Interviewer: What chemical problem does this site pose?

Designer: The target is a bacterial intradiol ring-cleavage dioxygenase, and the site is nearly all loop. A binder has to accommodate prolines and aromatic rings alongside charged side chains and exposed backbone. All the structures and binding effects we discuss are computed, not measured.

Interviewer: The target sequence is: MRAWMLILFGLSLFGTPSLAQDYACPPTPEDEMGPFYRPGAAVRARVGSGYIVAGQVLSAGDCRPLAKARIEYWLTNEYGRYSHSHRGTIFSDGAGRYRFETNPPGHYTGRPPHIHLRISAPGHHTLVTQHYPKKGETRAEFDLVLRPSTPD

The starting minibinder is: MSREERVREQVVRRLMRQLREAARNEALAEALAAREPGGYLFRYLVRRYGGADAPTPAAAAARITEESVRAVVDQLDLDELLWRLEQLQR

In silico complex, binder last:
Amino acid sequence: MRAWMLILFGLSLFGTPSLAQDYACPPTPEDEMGPFYRPGAAVRARVGSGYIVAGQVLSAGDCRPLAKARIEYWLTNEYGRYSHSHRGTIFSDGAGRYRFETNPPGHYTGRPPHIHLRISAPGHHTLVTQHYPKKGETRAEFDLVLRPSTPD
Amino acid sequence: MSREERVREQVVRRLMRQLREAARNEALAEALAAREPGGYLFRYLVRRYGGADAPTPAAAAARITEESVRAVVDQLDLDELLWRLEQLQR
Repeated sequence: MRAWMLILFGLSLFGTPSLAQDYACPPTPEDEMGPFYRPGAAVRARVGSGYIVAGQVLSAGDCRPLAKARIEYWLTNEYGRYSHSHRGTIFSDGAGRYRFETNPPGHYTGRPPHIHLRISAPGHHTLVTQHYPKKGETRAEFDLVLRPSTPD
Repeated sequence: MSREERVREQVVRRLMRQLREAARNEALAEALAAREPGGYLFRYLVRRYGGADAPTPAAAAARITEESVRAVVDQLDLDELLWRLEQLQR
């Protein structure tokens, strides 16, 4: 969630189109959570087969890996519906790496195929984003770059 | 009527009741929107179906129809419906 605001006067940093923060690597863009996030998904790296999402969790502040970041993911099942069987929780390893496997997401509601992700790590703002698989691919590298909570 | 259909109807009814109550009580509307984890569906409905020109969450809640609620709820399998019914009963 971004908060911008505007109001006018003075030497306002108002709406200065959000002072460009001096990040070492660009944060992953946020995307909508949607209505169906659910906490408490089982710890598991596989909820289907045929599509792999992998990458590194990094801090935007220094572009270094974040170990033990909590990654929650959810997507529709093969029938285009959300169920507990297509949600999972995983944690990044000592090098910040993560990997999970799902069914290939498809077009079920007229929207592009997508996988929701919510990532949290100490000292960082929670990232909510979506991954959009490309047709015909069986995997993607998708780095998750989180903003530090105390910007420098 | 199948068990899933019965539970789905309960979820729809409770969401509609929650929206009607929120429509007449601004403090309640704000409290529901702030709940974790139960507020995500309420916030989504308000944002998606409440109209961009609604001045408050309560005004937005007043505009949400049963048809709109069903469009969201129909995307859920039974286990998700049961979990959400439990959240709505608190």

Each round is compared with the parent, the best design so far, and swaps always name binder residues. What's the likely effect of R84W, in helix 6?

Designer: Likely a large loss in binding, so the parent stays. R84 lies against the target's F36 and hydrogen-bonds to its backbone, despite the like charge of target R87 nearby. Tryptophan only grazes target P35. The rigid ring probably cannot follow arginine's path to that backbone.

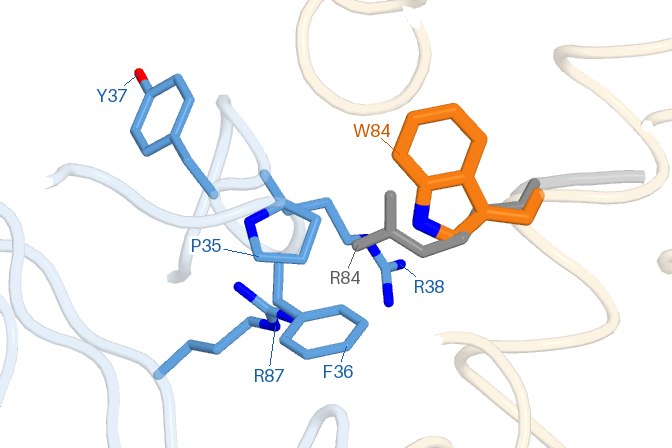
R84W beside target P35, F36, Y37, R38 and R87, with the old side chain gray, the new one orange and target residues blue. Here and below, any dashes link polar atoms that lie close in one sampled model; a bond that most other predictions lack is treated as absent in the text.

Interviewer: Is binding enhanced by V72T, in helix 5?

Designer: No, it's predicted to be essentially unaltered, and the swap isn't kept. Valine touches the target's P35 and F36, while the similarly shaped threonine retains only F36. Binder R47 also gains a salt bridge to target E32, which may offset that.

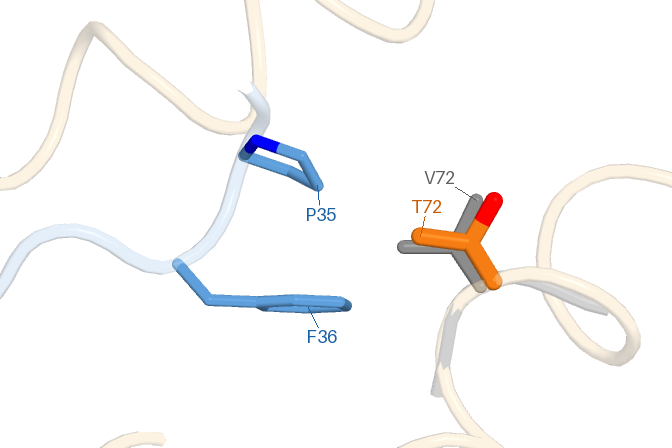
V72T with target P35 and F36.

Interviewer: Assume D79K were introduced in helix 6. Is binding predicted to drop?

Designer: Yes, it's predicted to drop, so D79 stays. The aspartate rests against target S83 and H84 and hydrogen-bonds to the H84 backbone. Lysine keeps only a contact with H84. It cannot accept a hydrogen bond, and its positive charge probably suits this arginine-rich site poorly.

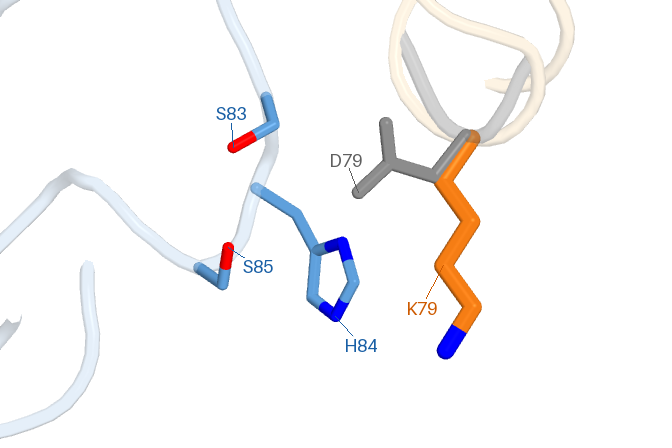
D79K with target S83, H84 and S85.

Interviewer: Does L41M, in helix 3, impair binding?

Designer: No, it improves predicted binding, and this becomes the parent. Leucine hardly reaches the target's P35, whereas methionine settles against it. The longer, unbranched chain seems to close a nonpolar gap.

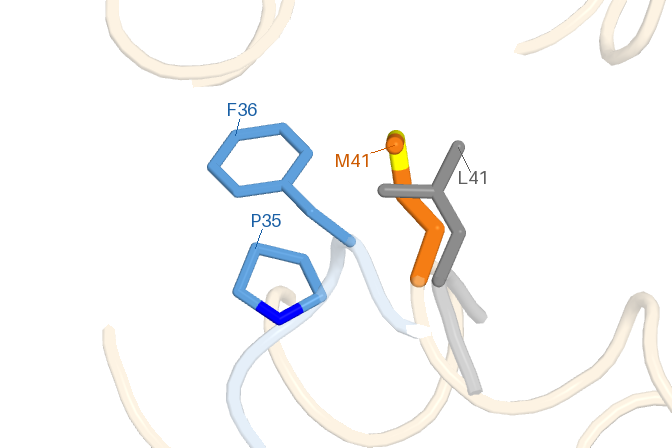
L41M with target P35 and F36.

Interviewer: What's the likely effect of Y40K, next door?

Designer: Likely a large loss in binding, so we retain Y40. Both side chains touch the target's M33 and Y37, so the contacts alone don't explain it. Perhaps a broad ring covers those residues better than a thin, charged chain.

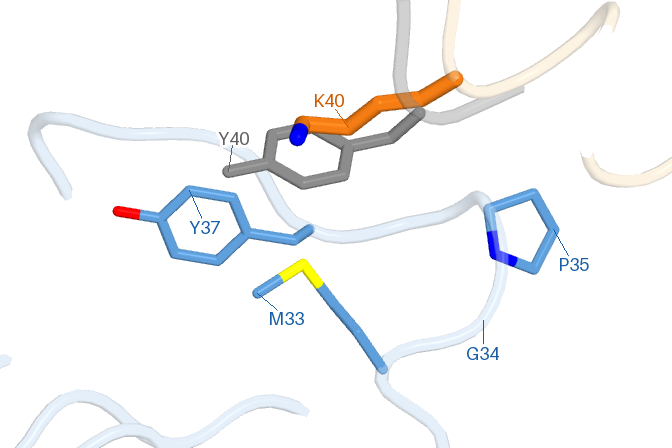
Y40K with target M33, G34, P35 and Y37.

Interviewer: Is binding enhanced by R48H, further along helix 3?

Designer: Yes, the prediction is enhanced binding, and the parent now carries L41M+R48H. Arginine has no lasting contact with the target. Histidine sits against target E32 and hydrogen-bonds to it. A compact donor may meet that carboxylate more readily than a long, mobile one.

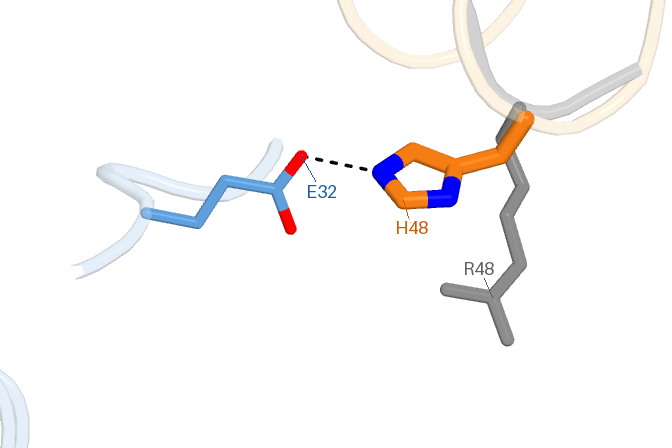
R48H with target E32.

Interviewer: Assume L76R were introduced, in the loop before helix 6. Is binding predicted to drop?

Designer: No, it's predicted to stay level, and the parent stands. Leucine touches target F36, while arginine lies against the like-charged target R81. Binder E4 loses its salt bridge to R81 and binder V72 leaves F36, but binder D77 gains hydrogen bonds to target H84. The changes may roughly cancel.

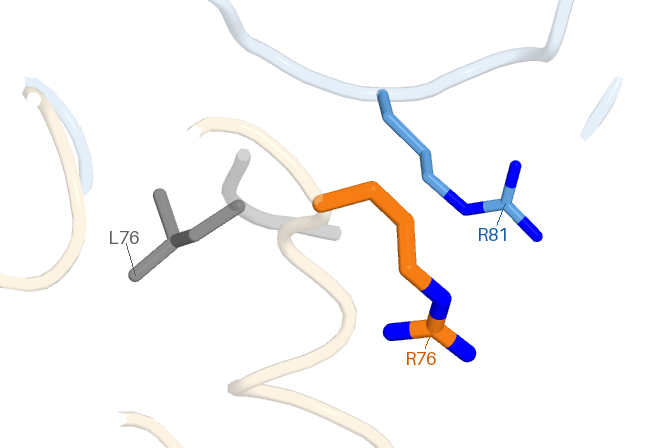
L76R with target R81, the old binder superimposed on the new pose.

Interviewer: Does Q89R, near the end of helix 6, impair binding?

Designer: No, predicted binding is left intact, and we keep Q89. Neither side chain holds a contact with the target, so little is at stake.

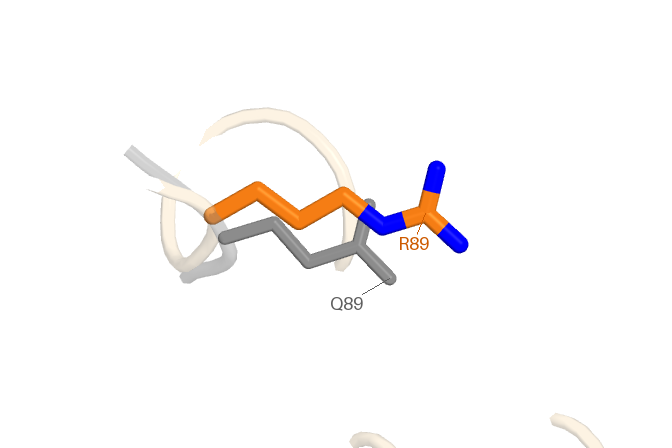
Q89R, with no target residue near enough to draw.

Interviewer: What's the likely effect of E80A, also in helix 6?

Designer: Likely a loss in binding, so it's set aside. The glutamate forms salt bridges with target R38 and R87, touches Y82 and S83, and hydrogen-bonds to the H84 backbone. Alanine merely brushes Y82, and binder R84 loses its hold on target F36 too. A methyl group is probably too small to support this part of the interface.

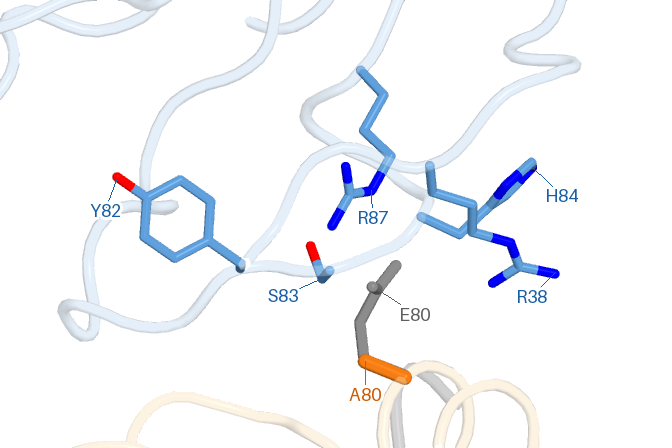
E80A with target R38, Y82, S83, H84 and R87.

Interviewer: Is binding enhanced by Q75S, in helix 5?

Designer: No, it's expected to be essentially unaltered, so Q75 remains. Serine gives up glutamine's contacts with target F36 and T109, but the hydrogen bond to target Y82 survives. That bond joins backbone to backbone, which may be why the side chain matters little.

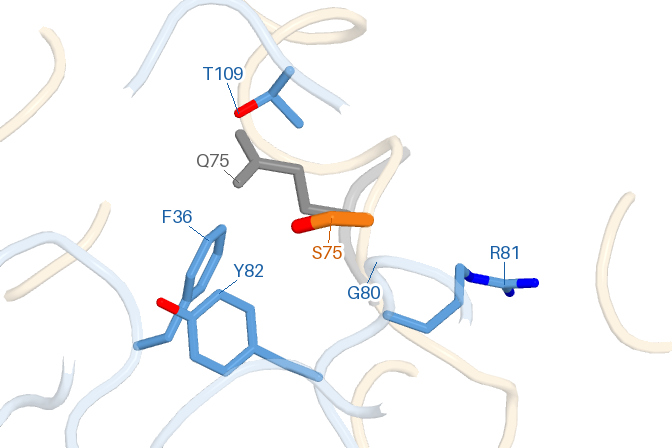
Q75S with target F36, G80, R81, Y82 and T109.

Interviewer: Assume M41L were introduced, restoring the leucine. Is binding predicted to drop?

Designer: Yes, it's predicted to drop, and methionine stays. In this parent M41 reaches both P35 and F36 of the target, while leucine just skims P35. Binder D79 also trades a salt bridge to target R38 for other contacts. Methionine is thus favored with either arginine or histidine at binder position 48.

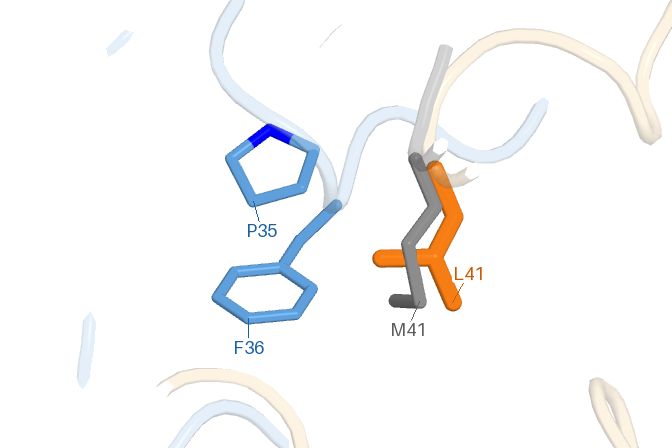
M41L with target P35 and F36.

Interviewer: Does R47Y, in helix 3, impair binding?

Designer: No, modelled binding is left intact, and the parent is unchanged. Arginine's salt bridge to target E32 disappears, and tyrosine instead meets F9, in the hydrophobic stretch near the target's N-terminus. Either the bridge is dispensable or the new contact compensates.

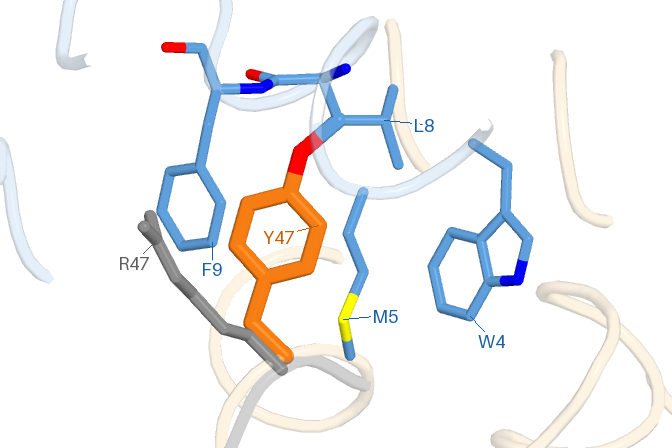
R47Y with target W4, M5, L8 and F9, the old binder superimposed on the new pose.

Interviewer: What's the likely effect of D79Y?

Designer: Likely a loss in binding, so aspartate stays. Here D79 forms a salt bridge with target R38 and leans on H84, while tyrosine makes only glancing contact with either. Together with the lysine result, this suggests a preference for a short, acidic side chain.

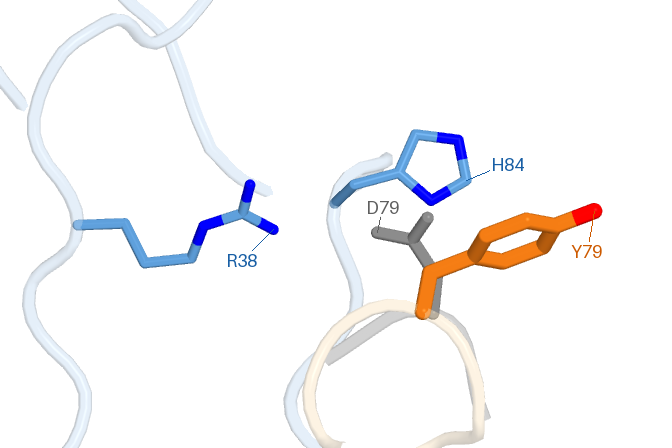
D79Y with target R38 and H84.

Interviewer: Is binding enhanced by E80H?

Designer: No, it's predicted to be essentially unaltered, and we keep E80. Histidine loses both salt bridges but lies against target F36 and R38. Binder Y40 and D77 gain hydrogen bonds to the target's backbone, while binder M41 and V72 leave F36. Since alanine fares worse, filling this space may matter more than carrying a negative charge.

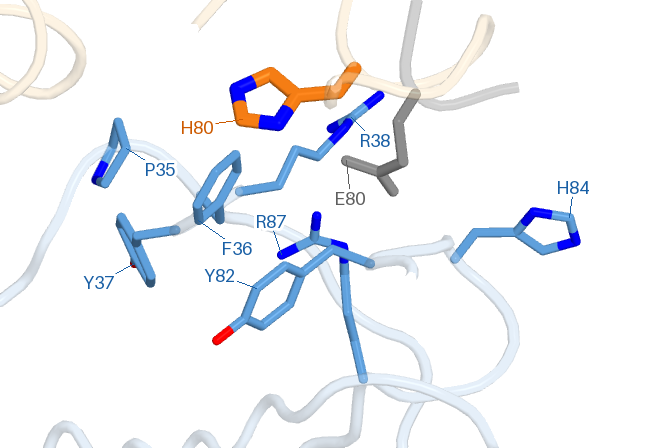
E80H with target P35, F36, Y37, R38, Y82, H84 and R87.

Interviewer: Assume W83Q were introduced in helix 6. Is binding predicted to drop?

Designer: Yes, it's predicted to drop, so tryptophan stays. Its ring covers target R38 and P39. Glutamine still touches R38 and hydrogen-bonds to it and to H84, but loses P39, and binder D79's salt bridge to R38 goes too. The new hydrogen bonds apparently don't repay the loss of a broad, flat surface.

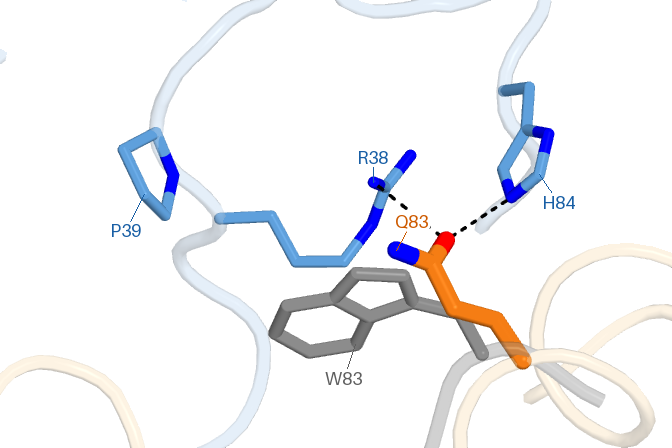
W83Q with target R38, P39 and H84.

Interviewer: Does R84Y impair binding?

Designer: Yes, predicted binding is impaired, and R84 remains. In this parent, arginine hydrogen-bonds to the backbone of both P35 and F36 on the target. Tyrosine, like tryptophan, only grazes P35. Both results point to a need for a long, flexible donor that can reach backbone carbonyls.

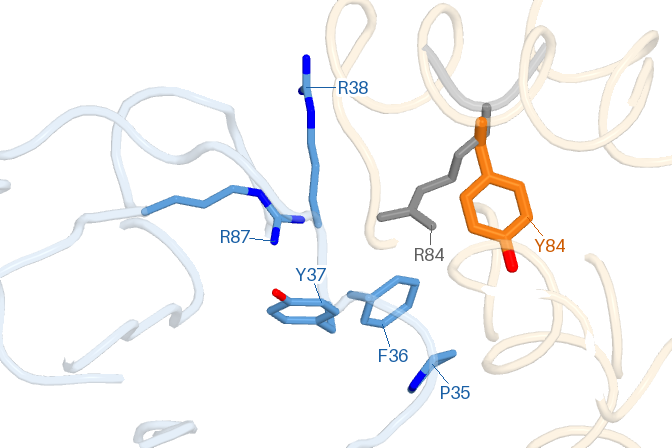
R84Y with target P35, F36, Y37, R38 and R87.

Interviewer: Which design comes out best overall?

Designer: L41M+R48H, which has a confidently modelled interface and is predicted to bind better than the start. Its sequence is: MSREERVREQVVRRLMRQLREAARNEALAEALAAREPGGYMFRYLVRHYGGADAPTPAAAAARITEESVRAVVDQLDLDELLWRLEQLQR

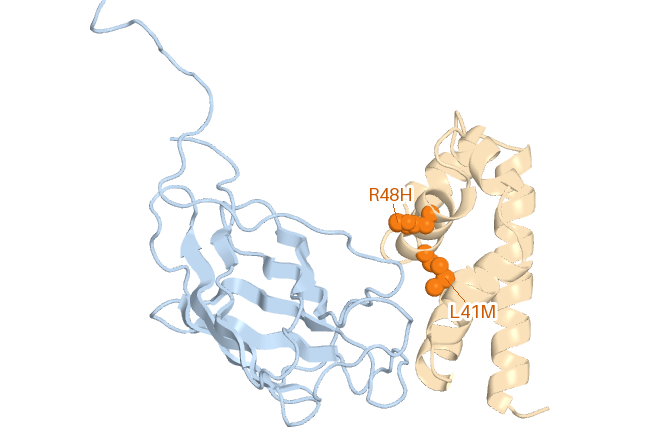
The final complex, with the target pale blue, the binder pale orange and the side chains that differ from the start as orange spheres.

Interviewer: So what does this target want from a binder?

Designer: The predictions favor close coverage of its loop from E32 to P39. On the binder's helix 3, that means an aromatic ring at 40 over target M33 and Y37, methionine at 41 against P35 and F36, and histidine at 48 bonding to E32. On helix 6, they favor aspartate at 79 near target R38 and H84, glutamate or histidine at 80, tryptophan at 83 over R38 and P39, and arginine at 84 reaching the loop's backbone.

Binder positions 47, 72, 75, 76 and 89 each tolerate the one swap tried. The changes to avoid, by these predictions, are lysine at 40, leucine at 41, lysine or tyrosine at 79, alanine at 80, glutamine at 83 and aromatic rings at 84.